How can a small helical protein cover a surface where greasy and charged side chains lie side by side? The strands of translation initiation factor IF-3, from the PVC group, pose this problem: a binder has to bury nonpolar groups while leaving the neighbouring charges with either water or a partner.

Target sequence: MTIQTNVRINMRIRVPEVRLIGEDGQQIGVVPTREALSRAQQAGLDLVEISPNAQPPVCRITDYGKFRYEQEKRDKQARQHSSATKIKEIQFHPNVGDHDYQTKVRHLRDFIGEGHRVKVILFFRGRESAHQEIGFEVMNRVIRDVQDVAQAEQLPRLMGRNILMMLIPRTKSKGSQAPAHPAPARPAAAPRPAAAATPTPMAQALSAVTPQQS

Starting minibinder sequence: SELERAAEELMEEFEEIDLSDEDAVEDLLQDRREELSEEFDYDETDNIYALFFQEILRRTGNPEVAFQVAFFGYIHSANSEALFDYARYYFLQ

Backbone model:
Amino acid sequence: MTIQTNVRINMRIRVPEVRLIGEDGQQIGVVPTREALSRAQQAGLDLVEISPNAQPPVCRITDYGKFRYEQEKRDKQARQHSSATKIKEIQFHPNVGDHDYQTKVRHLRDFIGEGHRVKVILFFRGRESAHQEIGFEVMNRVIRDVQDVAQAEQLPRLMGRNILMMLIPRTKSKGSQAPAHPAPARPAAAPRPAAAATPTPMAQALSAVTPQQS
Amino acid sequence: SELERAAEELMEEFEEIDLSDEDAVEDLLQDRREELSEEFDYDETDNIYALFFQEILRRTGNPEVAFQVAFFGYIHSANSEALFDYARYYFLQ
Repeated sequence: MTIQTNVRINMRIRVPEVRLIGEDGQQIGVVPTREALSRAQQAGLDLVEISPNAQPPVCRITDYGKFRYEQEKRDKQARQHSSATKIKEIQFHPNVGDHDYQTKVRHLRDFIGEGHRVKVILFFRGRESAHQEIGFEVMNRVIRDVQDVAQAEQLPRLMGRNILMMLIPRTKSKGSQAPAHPAPARPAAAPRPAAAATPTPMAQALSAVTPQQS
Repeated sequence: SELERAAEELMEEFEEIDLSDEDAVEDLLQDRREELSEEFDYDETDNIYALFFQEILRRTGNPEVAFQVAFFGYIHSANSEALFDYARYYFLQ
């Protein structure tokens, strides 16, 4: 579906009927689109299609400029939360070549310099998992090679066919000291035991899991 | 959506491999994560794998493959914890 710029307003709303919401948020009900347009015009406002996929589509009488501003404000707030400290991911394999290794370490240093937490993952393929020590050697090399700018928030751990670690910007002084911030500790525990045969039905569990709301 | 399309593409590749071959499944998951992480950010990639897990549950009915996919998503993202807990519940019955 097209993005925000495809919001239909006024004459671009061509369905025969709409569920109309007034400016104050009251549901007016299902009305012919012509009537909804007339009401918006009489109020000096716009008819804005806020739920195009509803049957019938839901429209609201509101100031479109205000509607767009509020939408942009919500989008900006969401981006600010997601753009604070982000998690970046860098992947390795046990047999990484030196050129590829150096490239990935440069990216890691860039991410650390930008204030991000970096999740470093080492994948074992097929028979490579028989030589886990080689994978840990690569991960320890990474730690050593970036220790001037980064520190391990979570040391390398084997999980499945992967070794995982988490690196964060080093807080120790190199002429400046970042404020100590509580490590956003991932609980050390594995997923909690299910709260028993939880009353959550399977369909509801799927819904709860899938969107988890952002 | 872009994320749904990416998950569907991953599902299409999954249908072309031998799902009883655990190594092939794991290799595909790893390869696609590497490719997707170049195009999508961390949270988006996590969401793609959550959508993909739902398609696996819907289409294959193979609990061992579904668990492998859910576990892969869990170890790579906190956002997949609920999905992994659901898979554990499904398998531990």

Nothing here is measured: the structures are predictions, and each effect on binding is computed from how a model scores the interface. Every candidate adds mutations to the working design, the best binder so far. Residues belong to the binder unless marked as the target's.

What happens with methionine in place of Glu26 and leucine in place of Asn47?

Result: The pair is predicted to be deleterious. Glu26 lies against target Arg161, while Asn47 has no stable contact. Losing a negative charge beside arginine may matter, but the candidate cannot be placed reliably, so the cause is uncertain.

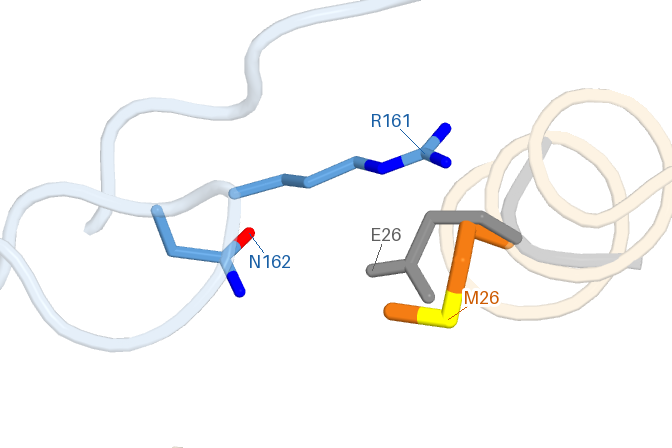
Methionine (orange) in place of Glu26 (gray), with target Arg161 and Asn162 in blue. Each close-up shows one of several predicted models, with close polar atoms joined by dashes; the description keeps to bonds found in a majority of the models.

How does the binder fare with aspartate in place of Glu26 and leucine in place of Ile75?

Result: It is a poorer predicted binder, with no dependable pose. Ile75 rests on target Met159, Asn162 and Leu164, and its backbone hydrogen-bonds to target Lys119. Both mutations preserve chemical character, so shorter reach at 26 or altered branching at 75 could be responsible.

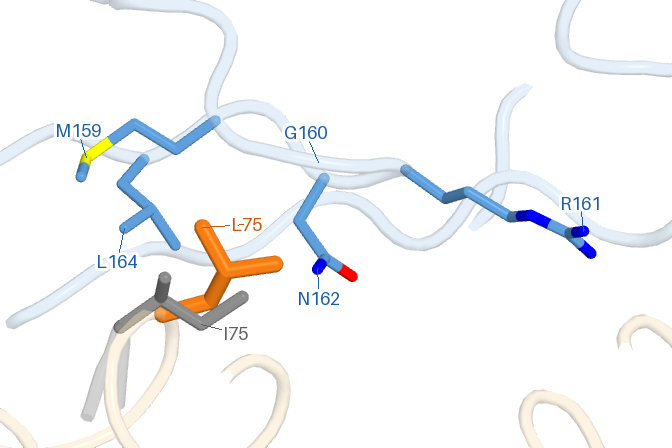
Leucine in place of Ile75, with target Met159, Asn162 and Leu164.

What about asparagine in place of both Tyr42 and Gln54?

Result: This candidate is inferior by the score. Tyr42 covers target Ile87, Glu89 and Lys119 and hydrogen-bonds to that lysine; Gln54 has no regular partner. Asparagine may fit the tyrosine's site badly, though the model offers no trustworthy arrangement to check.

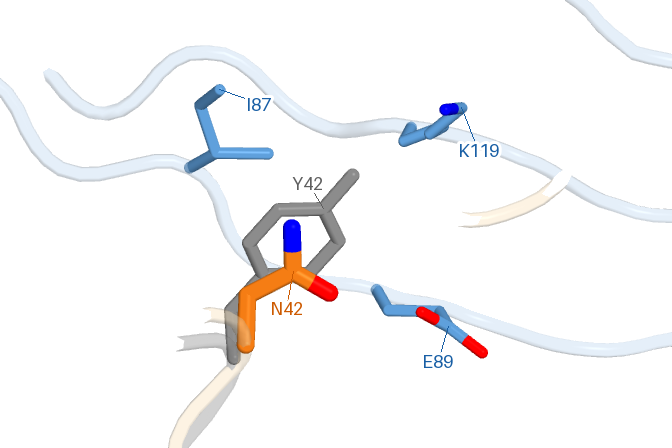
Asparagine in place of Tyr42, with target Ile87, Glu89 and Lys119.

What follows from tyrosine in place of Arg33 and methionine in place of Tyr42?

Result: The mutations are predicted to be deleterious, and the binder's placement becomes uncertain. Tyrosine cannot reproduce Arg33's salt bridge to target Glu89, and methionine lacks the hydroxyl that Tyr42 offers target Lys119. Either loss could contribute.

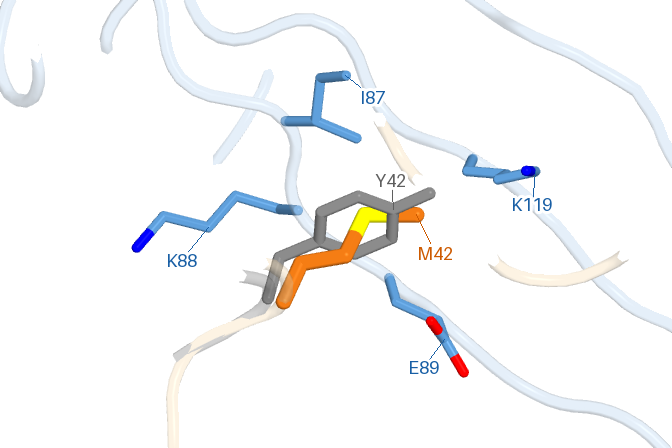
Methionine in place of Tyr42, with target Ile87, Lys88, Glu89 and Lys119.

What is the effect of alanine in place of Ile17 and valine in place of Ile75?

Result: The candidate is a poorer predicted binder, without a reliable pose. Valine brings one carbon fewer to the patch around target Met159. Ile17, in a loop, has no lasting target contact, so any effect there may act through the binder's fold.

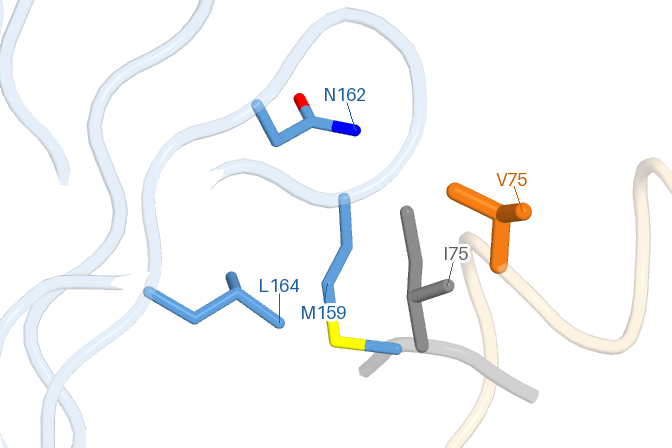
Valine in place of Ile75, with target Met159, Asn162 and Leu164.

How do arginine in place of Glu22 and phenylalanine in place of Leu83 perform?

Result: The candidate is superior by the score and becomes the working design. Glu22 only grazes target Arg161 and Leu83 leans on target Val209, yet neither replacement keeps a steady contact. The binder shifts and Gln30 gains a hydrogen bond to target Arg161, suggesting an indirect benefit that cannot be assigned to either mutation.

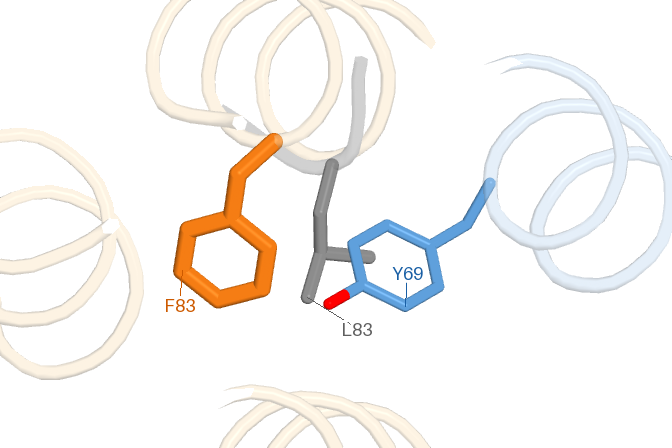
Phenylalanine in place of Leu83, with target Tyr69.

What happens with glutamate in place of Arg22 and serine in place of Ile75?

Result: The pair is predicted to be deleterious. Neither residue at 22 holds the target steadily. Ile75 sits against target Met159 and Asn162, whereas serine, in a different pose, merely brushes them and lacks the backbone bond to target Lys119. In this setting, the lost packing appears to go uncompensated.

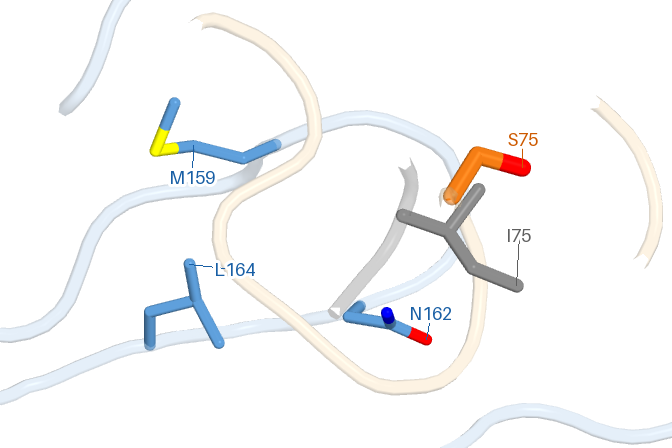
Serine in place of Ile75, with target Met159, Asn162 and Leu164.

What comes of serine in place of Tyr42 and threonine in place of His76?

Result: This is a better predicted binder, and both mutations are carried forward. Where tyrosine lies across the target strands, Ser42 makes a backbone-to-backbone hydrogen bond with target Ile87 and also bonds to target Glu89 and Lys119. Thr76 keeps histidine's contact with target Ile121, loses that with target Phe123, and bonds through its backbone to target Lys119. Smaller side chains may let the main chain approach more closely. As the binder shifts, Glu34 gains a salt bridge to target Lys104, while Asp27 and Gln30 lose their bonds to target Arg161.

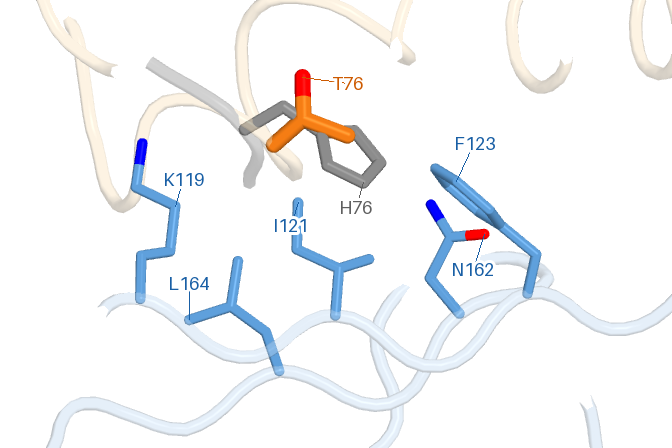
Threonine in place of His76, with target Lys119, Ile121 and Phe123.

What about glycine in place of Phe67 and aspartate in place of Ala78?

Result: The pair is predicted to be neutral and is not kept. Glycine gives up the ring's packing against target Leu206, Val209 and Thr210. Aspartate turns a glancing contact with target Lys119 into a salt bridge. Loss and gain may cancel, or both may be minor.

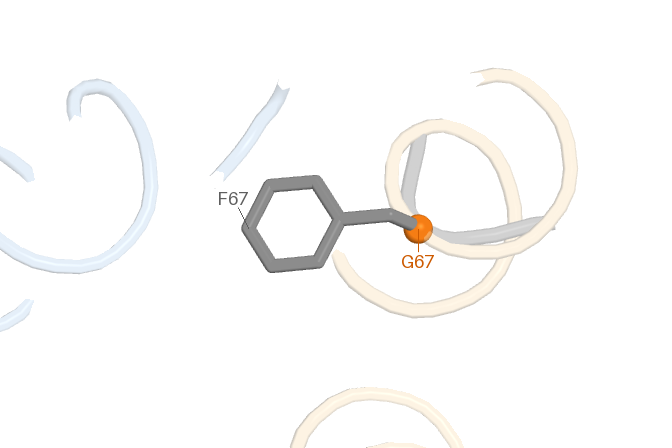
Glycine in place of Phe67, with no target residue near enough to show.

How does the binder respond to glycine in place of Glu34 and asparagine in place of Ser80?

Result: It scores about the same, so the working design stands. Glycine loses Glu34's hydrogen bond to target His93 and salt bridge to target Lys104, while Asn80 just reaches target Glu72. Those bonds seem dispensable, although a new contact between Asp41 and target Lys86 may compensate.

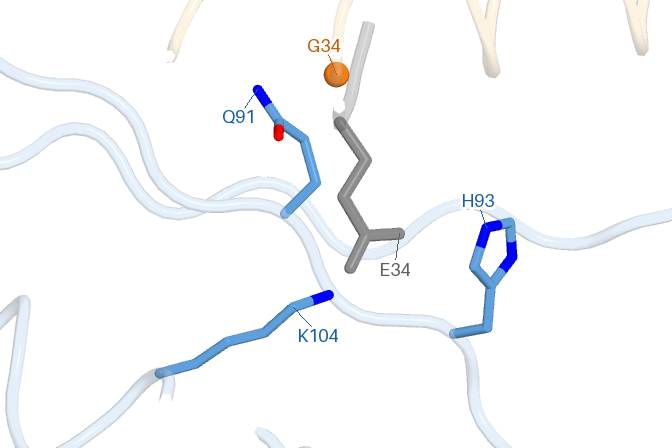
Glycine in place of Glu34, with target Gln91, His93 and Lys104.

What follows from tyrosine in place of Asp27 and proline in place of Phe71?

Result: The candidate is inferior by the score and docks differently. Tyr27 makes fuller contact with target Arg125, but proline loses Phe71's packing against target Gly160, Ala203 and Leu206. Proline also lacks the amide hydrogen that a helix needs, making it the likelier cause.

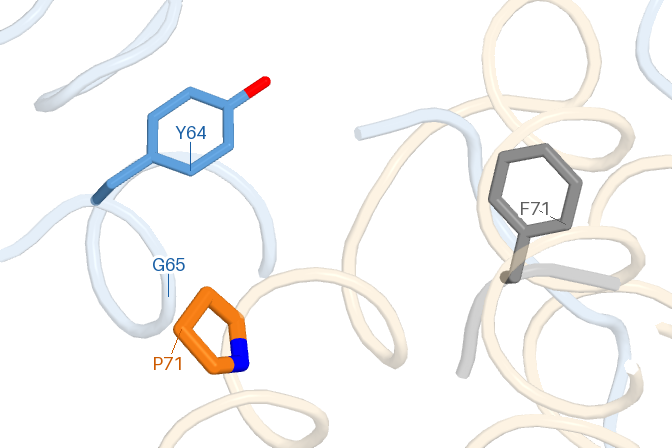
Proline in place of Phe71, with target Tyr64 and Gly65.

What is the effect of leucine in place of Asn47 and serine in place of Ile75?

Result: The combination is predicted to be beneficial and joins the working design. Asn47 scarcely reaches target Tyr69, whereas leucine settles against it, a good nonpolar match for an aromatic ring. Ser75 retains contact with target Met159 and adds a hydrogen bond to target Asn162. The pose shifts, bringing Tyr74 onto that methionine too. Both mutations appear in earlier, poorer candidates, so their value probably depends on the accompanying mutation or the surrounding interface.

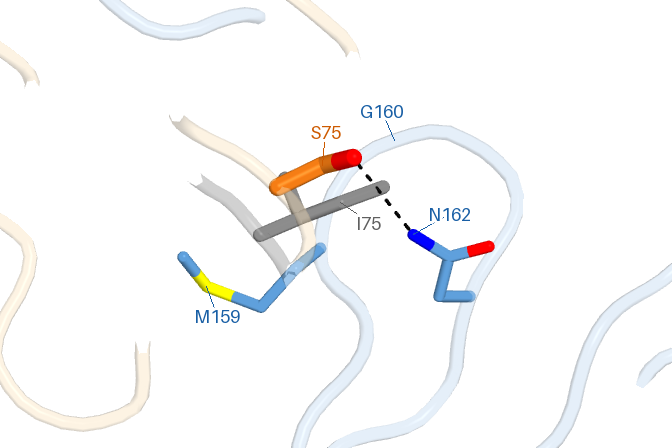
Serine in place of Ile75, with target Met159, Gly160 and Asn162.

How do aspartate in place of Ser77 and leucine in place of Glu81 fare?

Result: They are predicted to be neutral and are left out. Position 77 skims target Lys119 and Leu164 either way, with no salt bridge from aspartate. Leu81 gains contacts with target Ile3 and Glu72, which apparently add little.

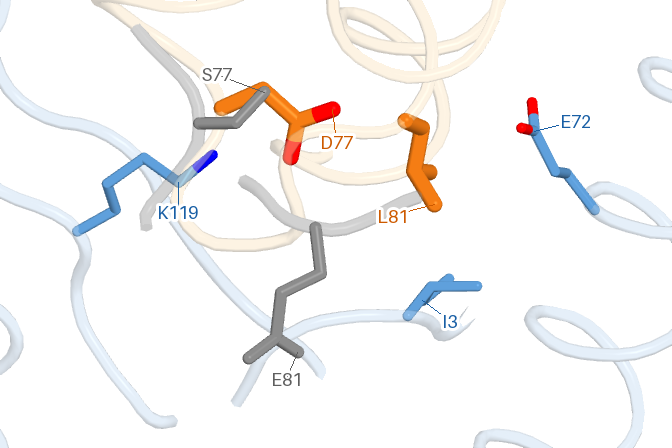
Leucine in place of Glu81 and aspartate in place of Ser77, with target Ile3, Glu72 and Lys119.

What happens with tyrosine in place of Leu47 and isoleucine in place of Glu81?

Result: The candidate is a comparable predicted binder and is not adopted. Tyrosine meets target Tyr69 as leucine does, suggesting that either bulky side chain can serve. Position 81 has no consistent partner before or after.

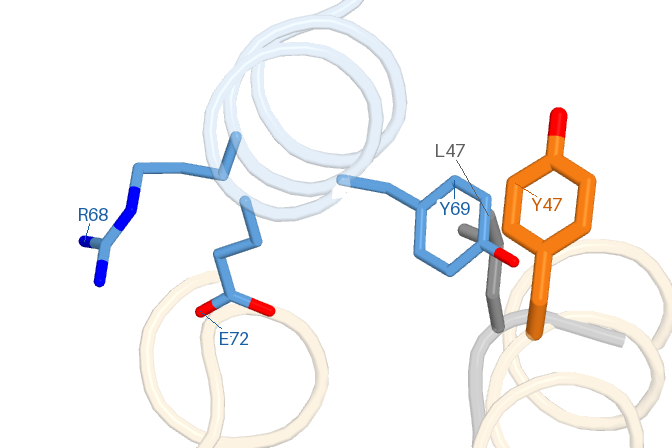
Tyrosine in place of Leu47, with target Arg68, Tyr69 and Glu72.

What comes of asparagine in place of Gln54 and threonine in place of Glu64?

Result: The score is essentially level, and the working design stays. The shorter amide loses Gln54's hydrogen bond to target Asp63, and position 64 remains without a steady contact. A new salt bridge from Asp41 to target Lys88 may offset the loss.

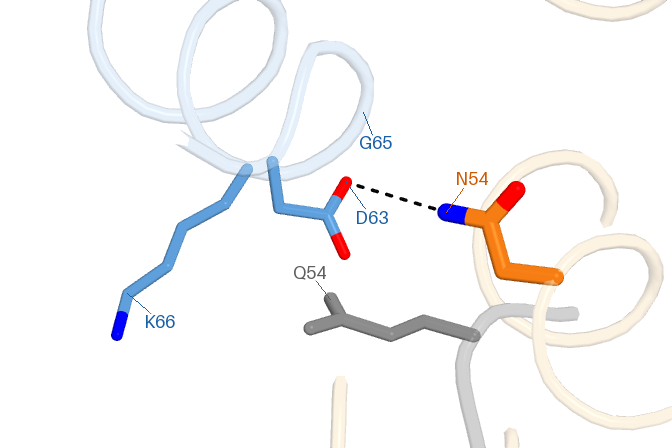
Asparagine in place of Gln54, with target Asp63, Gly65 and Lys66.

What about methionine in place of Ser37 and phenylalanine in place of Tyr86?

Result: This is a poorer predicted binder. Phenylalanine preserves the contact with target Gly65. Methionine still touches target Glu89 but loses Ser37's hydrogen bond to target Gln91. In the shifted pose, Ser42 loses its backbone pairing with target Ile87, and Gln30 its bond to target Arg125. Extra bulk at 37 plausibly disturbs this network, though that mutation is not tested alone.

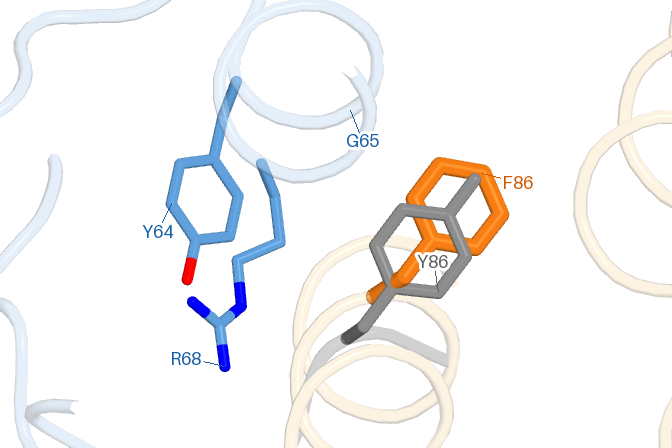
Phenylalanine in place of Tyr86, with target Tyr64, Gly65 and Arg68.

The best design overall carries Arg22, Ser42, Leu47, Ser75, Thr76 and Phe83. It is a far better predicted binder than the starting design, and its interface is modelled with confidence.

Final sequence: SELERAAEELMEEFEEIDLSDRDAVEDLLQDRREELSEEFDSDETDLIYALFFQEILRRTGNPEVAFQVAFFGYSTSANSEAFFDYARYYFLQ

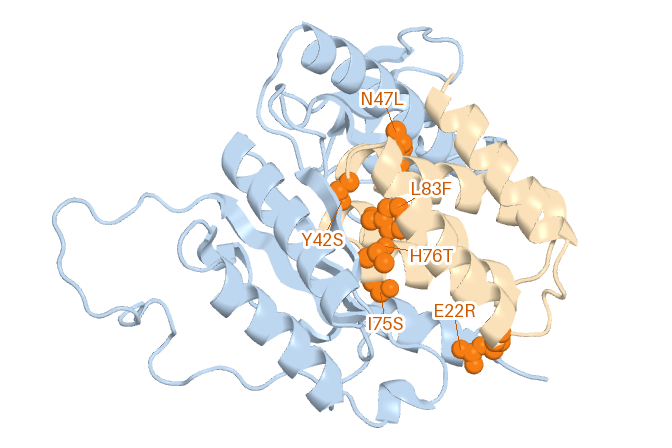
The final complex, with the target pale blue, the binder pale orange and the mutated side chains as orange spheres.

Against the target's strands, the predictions favor small hydroxyl-bearing residues: Ser42 pairing with target Ile87 and bonding to target Glu89 and Lys119, Thr76 beside target Lys119 and Ile121, and Ser37 bonding to target Gln91. Ser75 suits target Met159 and Asn162 in the setting where it makes a hydrogen bond. Around these, the favored design sets larger nonpolar groups on the target: leucine at 47 on target Tyr69, where tyrosine also appears acceptable, Phe71 on target Gly160 and Phe72 on target Phe123. It also retains complementary charges, with Arg33 facing target Glu89, Asp23 and Glu26 facing target Arg161, Asp31 facing target Arg125 and Asp46 facing target Lys119.

The predictions disfavor candidates with proline at 71, methionine at 37, asparagine or methionine at 42, leucine or valine at 75, or the tested replacements of Glu26 and Arg33. Added contacts at 78 and 81 bring no evident net gain. Because the mutations all come in pairs, these preferences are firmer for the combinations than for any single residue.